# Shaping a nanobody against a Pseudomonas DUF7683 protein

The target is a DUF7683 domain-containing protein from Pseudomonas.

Target sequence: MRYFLEAFDAETEFLVFEVEVPASFEKELTEIMGWNEEQFGFEGYDLNEQKLSLIERLIGKRLADPRYTFQLTCNL

Starting nanobody (both chains are numbered sequentially): QVQLVESGGGLVQPRGSLRLSCAASGFIQSIKATSWYRQAPGKEREMVSTIRSVRGITNYSDSVKGRFTISRDNAKNTVYLHMNSLKPEDTAVYYCNARRKNSDPWGQGTQVTVSS

The two are predicted to dock like this:
Amino acid sequence: MRYFLEAFDAETEFLVFEVEVPASFEKELTEIMGWNEEQFGFEGYDLNEQKLSLIERLIGKRLADPRYTFQLTCNL
Amino acid sequence: QVQLVESGGGLVQPRGSLRLSCAASGFIQSIKATSWYRQAPGKEREMVSTIRSVRGITNYSDSVKGRFTISRDNAKNTVYLHMNSLKPEDTAVYYCNARRKNSDPWGQGTQVTVSS
């Protein structure tokens, strides 16, 4: 399973950039997202400010910007 | 809407090579990733390879690593699957899939048959 933090332009909804979240953080992602079941690799989750901030701390990057909306995606 | 059309399938001998094409049309700027899947008779559809649109990051299933290569030609809006060292186990219908934020369209499929 591969995880991406995906940034979409708030006006166009096009993907602008992405950051891979290392799979070694899967346990931390599960806790942040509150997942109670296995992910299948086609899921996309909108991130609120709090979840985005927690993932930012996890990966050591500051990404929040009002131009963007963010998803965490599960990918095979 | 995005439309995908696969081509390039056929009958090939073991250890042979084949190139599949997935041509995209419509609202192609919305595509985040393009993937090849395959389904053999009596089996579930399985992921083969993915290429991501923004950075071109690729991924491969273990069963095809080292034998298959995914690539993209942006001028033609086409994603390729270069299949080498083909085995009878690679016999399947191969499907192209586009991941988008809101919907994930599929192509019609193209048959690959590796003789045994």

All structures and binding outcomes here are computed predictions, untested by experiment.

## T58A

What happens when a CDR2 threonine shrinks to alanine?

Prediction: The change is very harmful, so the starting design stays. Binder T58 makes a backbone hydrogen bond with target R2, which A58 only grazes. Threonine favors extended backbones and may help shape the loop, but the contacts hardly explain so large an effect.

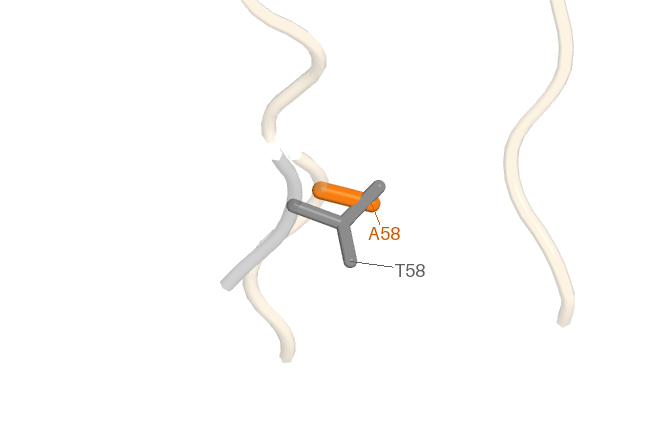
T58A, with no target residue near enough to draw; close-ups show old side chains in gray, new ones in orange and target residues in blue. Only one of the repeated predictions is pictured each time, with dashes for its possible hydrogen bonds; the text counts only contacts that most of the models share.

## F27L/K101N

How do leucine in CDR1 and asparagine in CDR3 fare together?

Prediction: Very harmful, with no reliable bound structure. In the starting design, binder F27 rests on target F14, while K101 lies against target F8 and Q71 and forms a salt bridge with E13. Asparagine lacks lysine's reach and charge, a possible cause, though the changes cannot be separated.

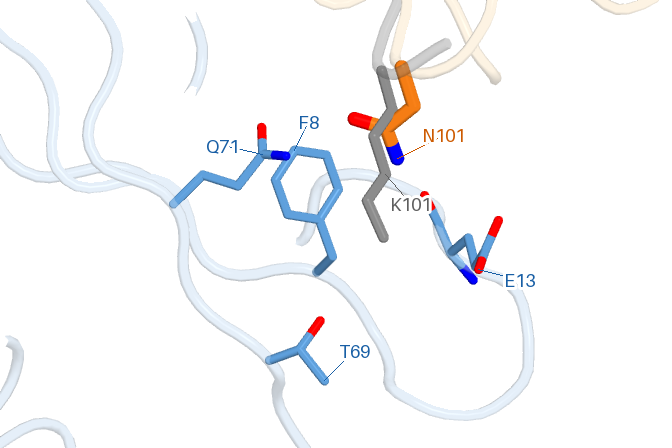
K101N, overlaid on the earlier pose, with target F8, E13, T69 and Q71.

## K32Y

What if a CDR1 lysine becomes aromatic?

Prediction: This is helpful, and the mutant becomes the best design so far. Binder Y32 gives up lysine's salt bridge with target E6, but still packs against E6, F8 and L15 and adds T73. A broad ring probably covers this partly hydrophobic patch better.

Elsewhere, binder Q29 and K101 gain backbone hydrogen bonds with target L15 and Q71, respectively, and binder V54 meets target E18. The bond from binder T58 to target R2 disappears, so it seems dispensable.

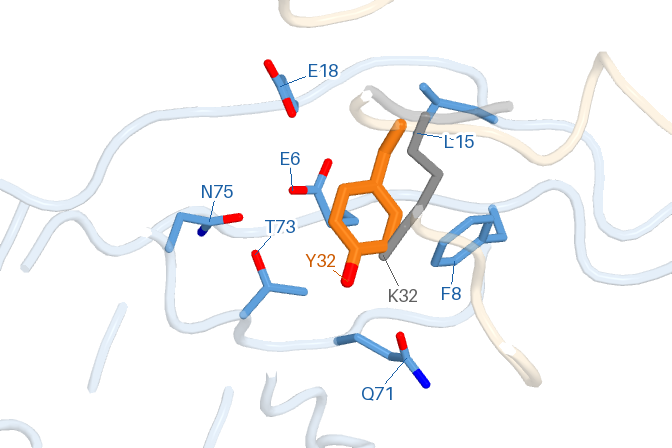
K32Y among target E6, F8, L15 and T73.

## R99K/N102G

What follows from placing lysine and glycine in CDR3?

Prediction: The pair is very harmful, leaving no dependable pose. Binder R99 normally packs against target F42 and hydrogen-bonds to N75 and the backbones of G41, F42, E43 and C74. Lysine keeps the charge but offers fewer hydrogen-bond donors. Glycine also removes the side chain of binder N102, which bonds to target E13, so either change could be responsible.

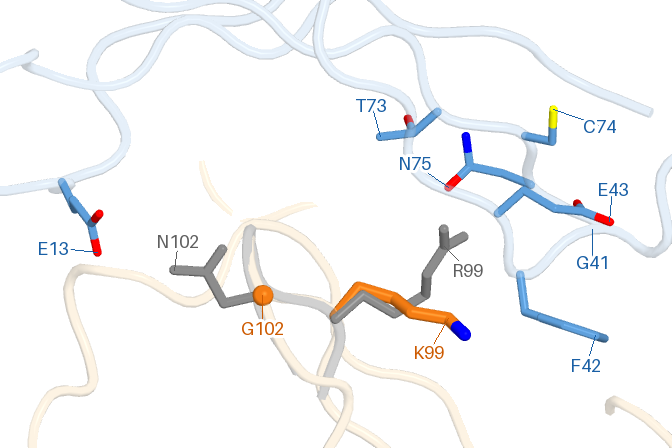
R99K/N102G, overlaid on the earlier pose, with target E13, G41, F42, E43, C74 and N75.

## Q29F/S30N

How does CDR1 respond to two larger side chains?

Prediction: They are very harmful, and the complex cannot be modelled confidently. Beforehand, binder Q29 leans on target F14 and pairs backbones with L15, while binder S30 skims target F8, E13 and L15. Extra bulk might disturb that close approach.

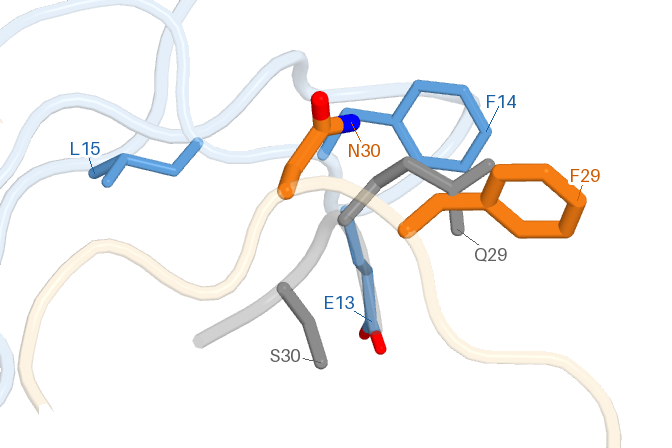
Q29F/S30N, overlaid on the earlier pose, with target E13, F14 and L15.

## F27Y/I57V/D104N

What does a conservative change in each CDR add up to?

Prediction: The total is very harmful. Binder Y27 keeps target F14 but loses E13, and binder V57 loses a faint contact with target R2. Binder N104 gains a hydrogen bond to the target's F42 backbone, and K101 now packs against target E13.

However, the backbone bond between binder Q29 and target L15 goes, as does binder Y32's contact with target T73. Poorer seating of CDR1 may outweigh the gains.

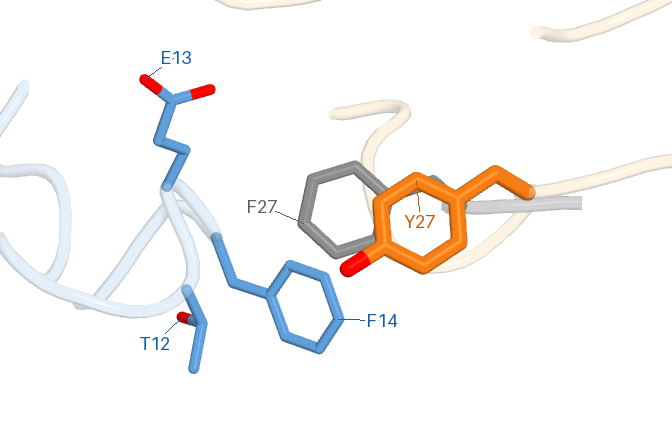
F27Y beside target T12, E13 and F14.

## V54I/D104E

Suppose a CDR2 residue and a CDR3 residue each gain one carbon?

Prediction: The mutant is very harmful, yielding no trustworthy pose. Binder V54 ordinarily nestles against target L15, F17 and E18, where isoleucine may fit less well. Binder D104 only brushes target F42, but its change cannot be ruled out as the cause.

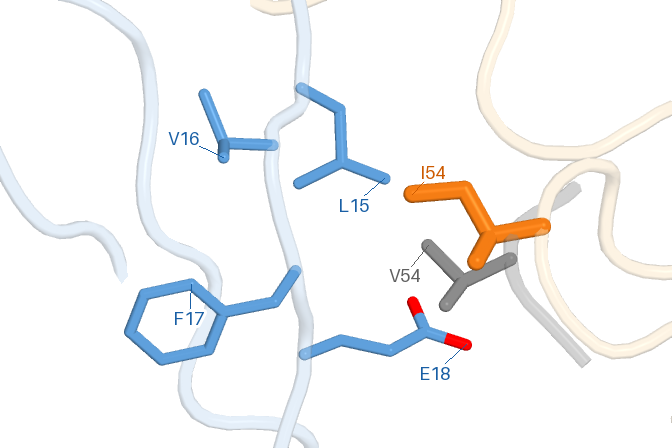
V54I beside target L15, V16, F17 and E18.

## I31Y/V54L/R99I

What comes of tyrosine in CDR1, leucine in CDR2 and isoleucine in CDR3?

Prediction: Again the result is very harmful, with the pose unresolved. Binder I31 has little contact to lose, just a touch of target L15, and L54 adds bulk where valine already packs. Isoleucine's side chain cannot supply binder R99's hydrogen bonds, making it a plausible but unproven culprit.

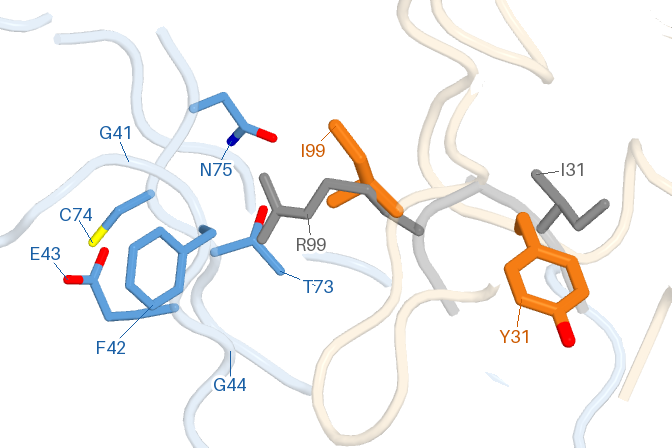
I31Y/R99I, overlaid on the earlier pose, with target G41, F42, E43, C74 and N75.

## I57D

What does a negative charge do here in CDR2?

Prediction: It is harmful, and the K32Y mutant remains the best design so far. Binder D57 turns a glancing contact with target R2 into a salt bridge, so the contacts do not explain the decline. Exposed salt bridges often earn little, because water already satisfies both charges.

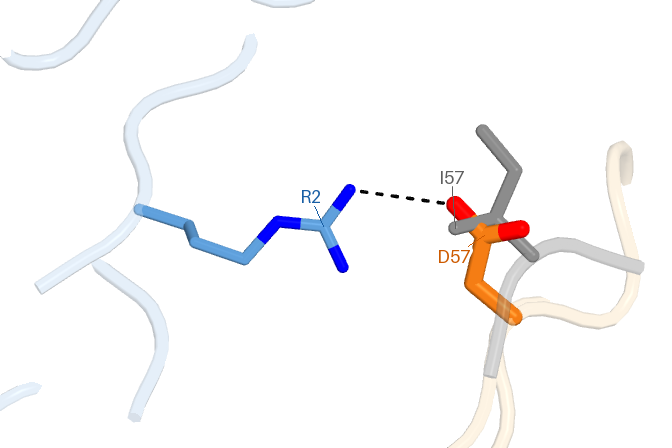
I57D beside target R2.

## R52I/I57T

How about isoleucine and threonine in CDR2?

Prediction: This combination is very harmful, and no credible complex emerges. Binder R52 normally packs against target F4 and E18, forms salt bridges with E6 and E18, and hydrogen-bonds to N75. Isoleucine cannot replace those polar links, which probably matter more than binder I57's slight contact with target R2.

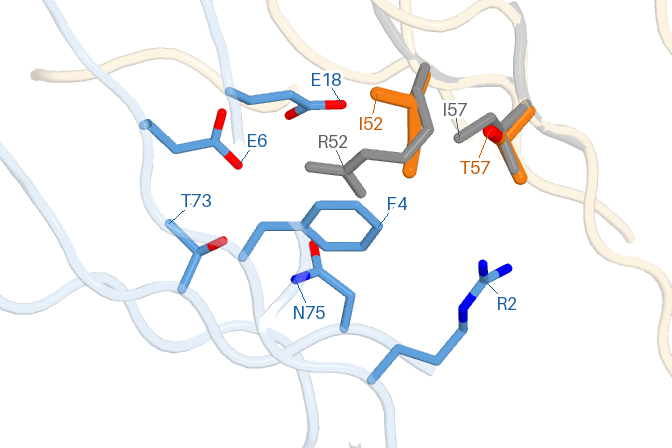
R52I/I57T, overlaid on the earlier pose, with target R2, F4, E6, E18 and N75.

## F27N

What if a CDR1 ring gives way to a small amide?

Prediction: The change is harmless but brings no clear gain, so it is not kept. Binder F27 packs against target E13 and F14, whereas N27 only grazes T12 and F14. The ring apparently contributes little that the interface needs.

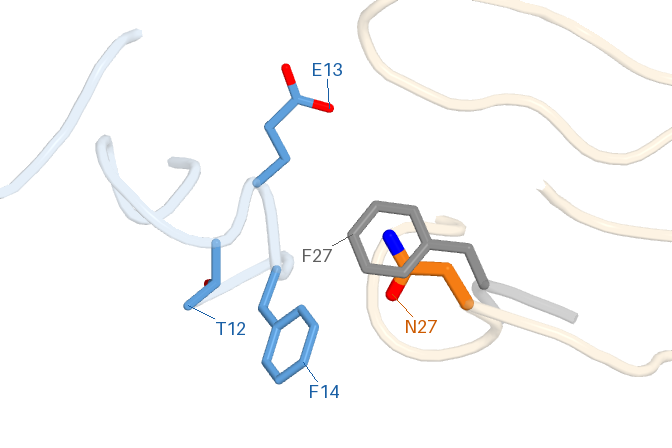
F27N beside target T12, E13 and F14.

## F27N/R55N/I57D

What happens when two familiar changes join a new one in CDR2?

Prediction: Together they are helpful, and all three enter the best design so far. Binder N27 now hydrogen-bonds to the target's T12 backbone and packs against F14. Binder D57 again pairs with target R2, and N55 brushes target E18, where R55 had no stable contact.

Individually, F27N is predicted to be harmless and I57D harmful. The gain could come from R55N, never tested alone, or from the combination.

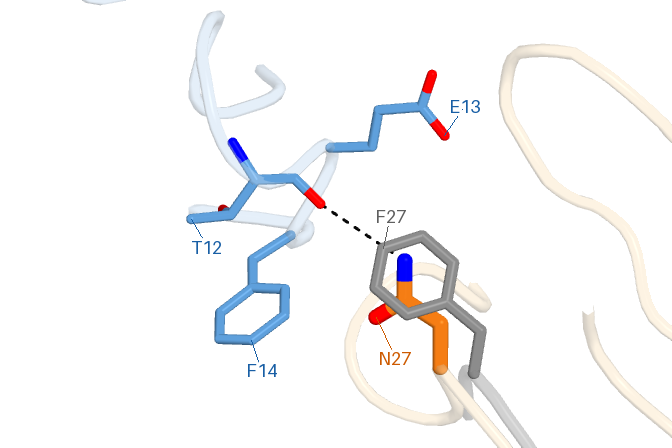
F27N in the combined mutant, beside target T12, E13 and F14.

## R99Y/R100T

How do tyrosine and threonine compare with two CDR3 arginines?

Prediction: The swap is harmful. Binder Y99 still packs against target F42 but makes none of arginine's hydrogen bonds. Binder T100 loses R100's salt bridge with target E13 and merely skims Q71.

Binder K101 takes over that salt bridge and packs against target E13 instead of Q71, while binder N27 loses its packing against target F14. The retained packing and replacement bridge may soften the damage.

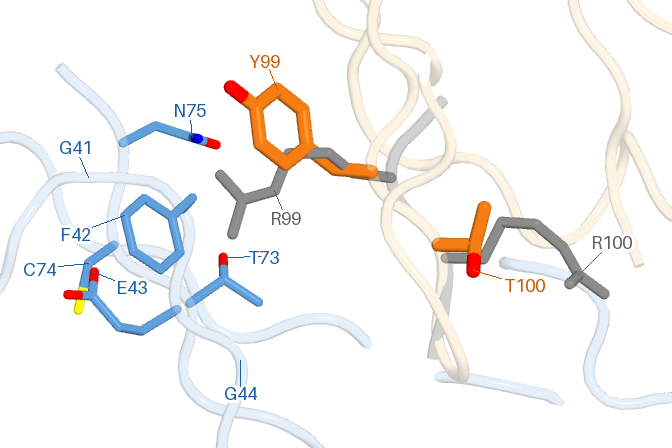
R99Y/R100T with target G41, F42, E43, C74 and N75.

## N27R/R52V/K101T

What if CDR1 gains a positive charge while CDR2 and CDR3 each lose one?

Prediction: The trade is very harmful, with no convincing pose. Valine cannot make binder R52's salt bridges with target E6 and E18, and threonine may be too short to follow binder K101 across target F8 and Q71. Binder N27, which contacts target T12 and F14, changes too, so the cause remains uncertain.

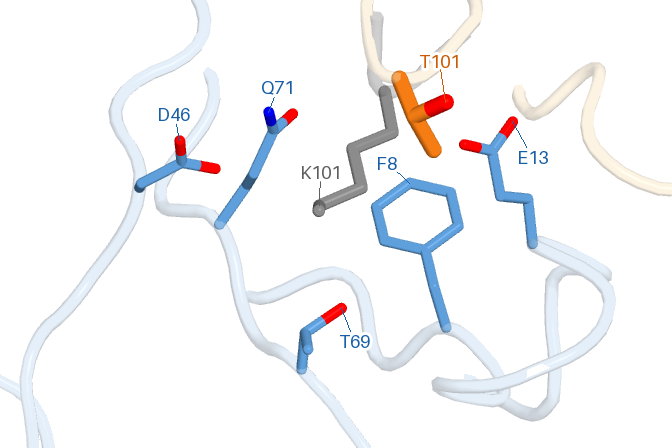
K101T, overlaid on the earlier pose, with target F8, E13 and Q71.

## N27R/Y32F

What results when CDR1 gains an arginine and sheds a hydroxyl?

Prediction: The pair is helpful and carries forward into the best design so far. Binder R27 keeps asparagine's contacts with target T12 and F14, and binder F32 keeps tyrosine's with target E6, F8, L15 and T73. Binder K101 adds packing against target E13.

Such similar contacts explain little. Arginine may suit the acidic surroundings, or phenylalanine may be easier to bury, but neither change can take sole credit.

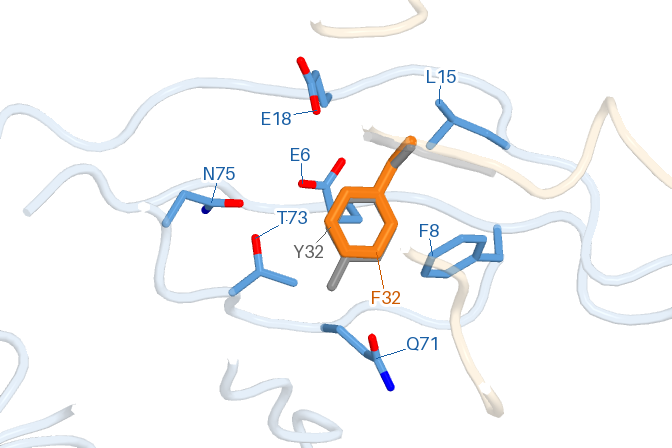
Y32F among target E6, F8, L15 and T73.

## S30G/F32Y/D57S

What if the hydroxyl returns, with smaller residues in CDR1 and CDR2?

Prediction: This mutant is harmful. Binder G30 and Y32 touch the same target residues as their predecessors, while binder S57 loses the salt bridge with target R2. That loss is an uncertain explanation, since adding the bridge alone does not help. Glycine's flexibility or the hydroxyl could also matter.

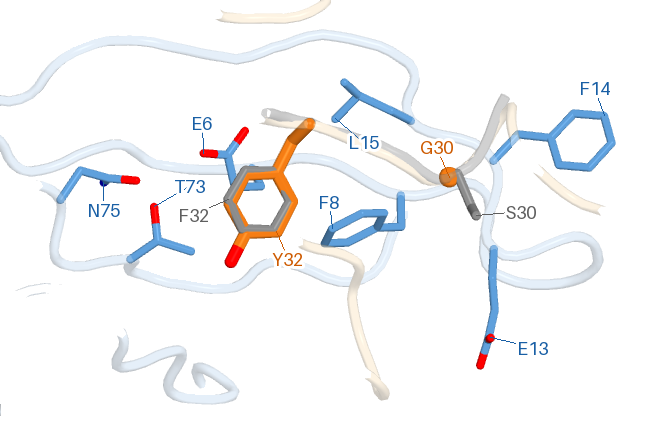
S30G/F32Y with target E6, F8, E13, F14, L15 and T73.

## R99S

What does serine alone do at this CDR3 position?

Prediction: It is very harmful, and a reliable pose is lost. Serine is probably too short to replace binder R99's bonds to target G41, F42, E43, C74 and N75. With nothing else changed, this is the clearest evidence that the arginine anchors the modelled complex.

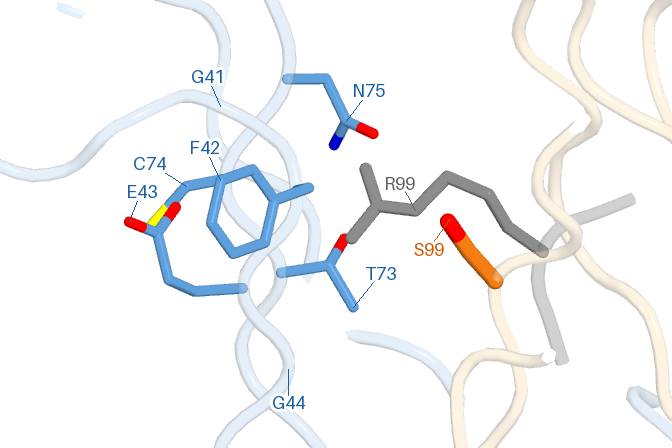
R99S with target G41, F42, E43, C74 and N75.

## F32K/V54I/G56D

How does restoring CDR1's lysine combine with two CDR2 changes?

Prediction: The combination is very harmful. Binder K32 regains its salt bridge with target E6 but loses T73. Binder I54 keeps target L15 but loses E18, and binder D56, like glycine, finds no lasting partner.

Although binder S30 gains packing against target F14, the backbone bonds of binder Q29 and K101 vanish. Both arrived with K32Y, suggesting that a ring helps seat the loops, though the CDR2 changes may contribute.

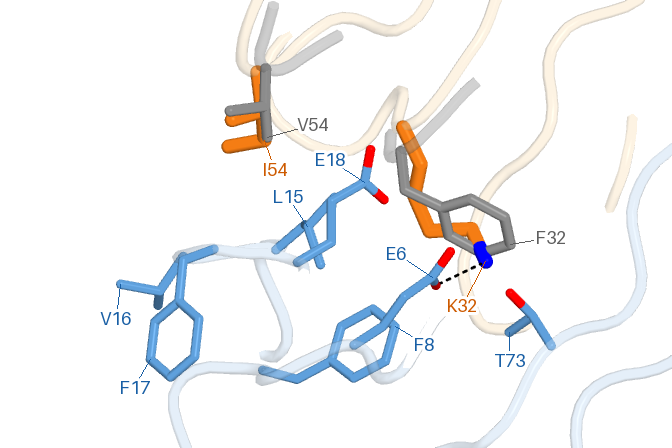
F32K/V54I with target E6, F8, L15, E18 and T73.

## What this target wants from a binder

The overall best design carries F27R/K32F/R55N/I57D. Its interface is modelled confidently, and it is predicted to bind far better than the starting nanobody.

Final sequence: QVQLVESGGGLVQPRGSLRLSCAASGRIQSIFATSWYRQAPGKEREMVSTIRSVNGDTNYSDSVKGRFTISRDNAKNTVYLHMNSLKPEDTAVYYCNARRKNSDPWGQGTQVTVSS

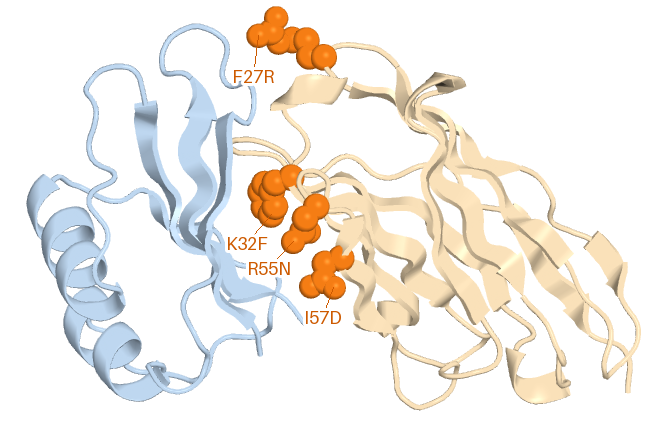
The final complex, with the target pale blue, the binder pale orange and side chains that differ from the start as orange spheres.

The predictions most clearly favor arginine at binder position 99, bonding to the target backbone around F42 and C74, and an aromatic ring at binder position 32, covering target E6, F8, L15 and T73. They also favor keeping binder R52 between target E6 and E18, a long K101 across target F8 and Q71, and a compact V54 against target L15, although those positions only change alongside others.

Binder Q29 and N102 add hydrogen bonds with target L15 and E13, while M47 and N59 contact target L76. Binder position 27 tolerates polar side chains, and D57 features in an improvement only in combination.

The predictions argue against replacing binder R99, shortening R52 or K101, enlarging V54, or putting alanine at 58. They also warn against trusting a salt bridge by itself: one helpful change removes a bridge, and one harmful change creates one.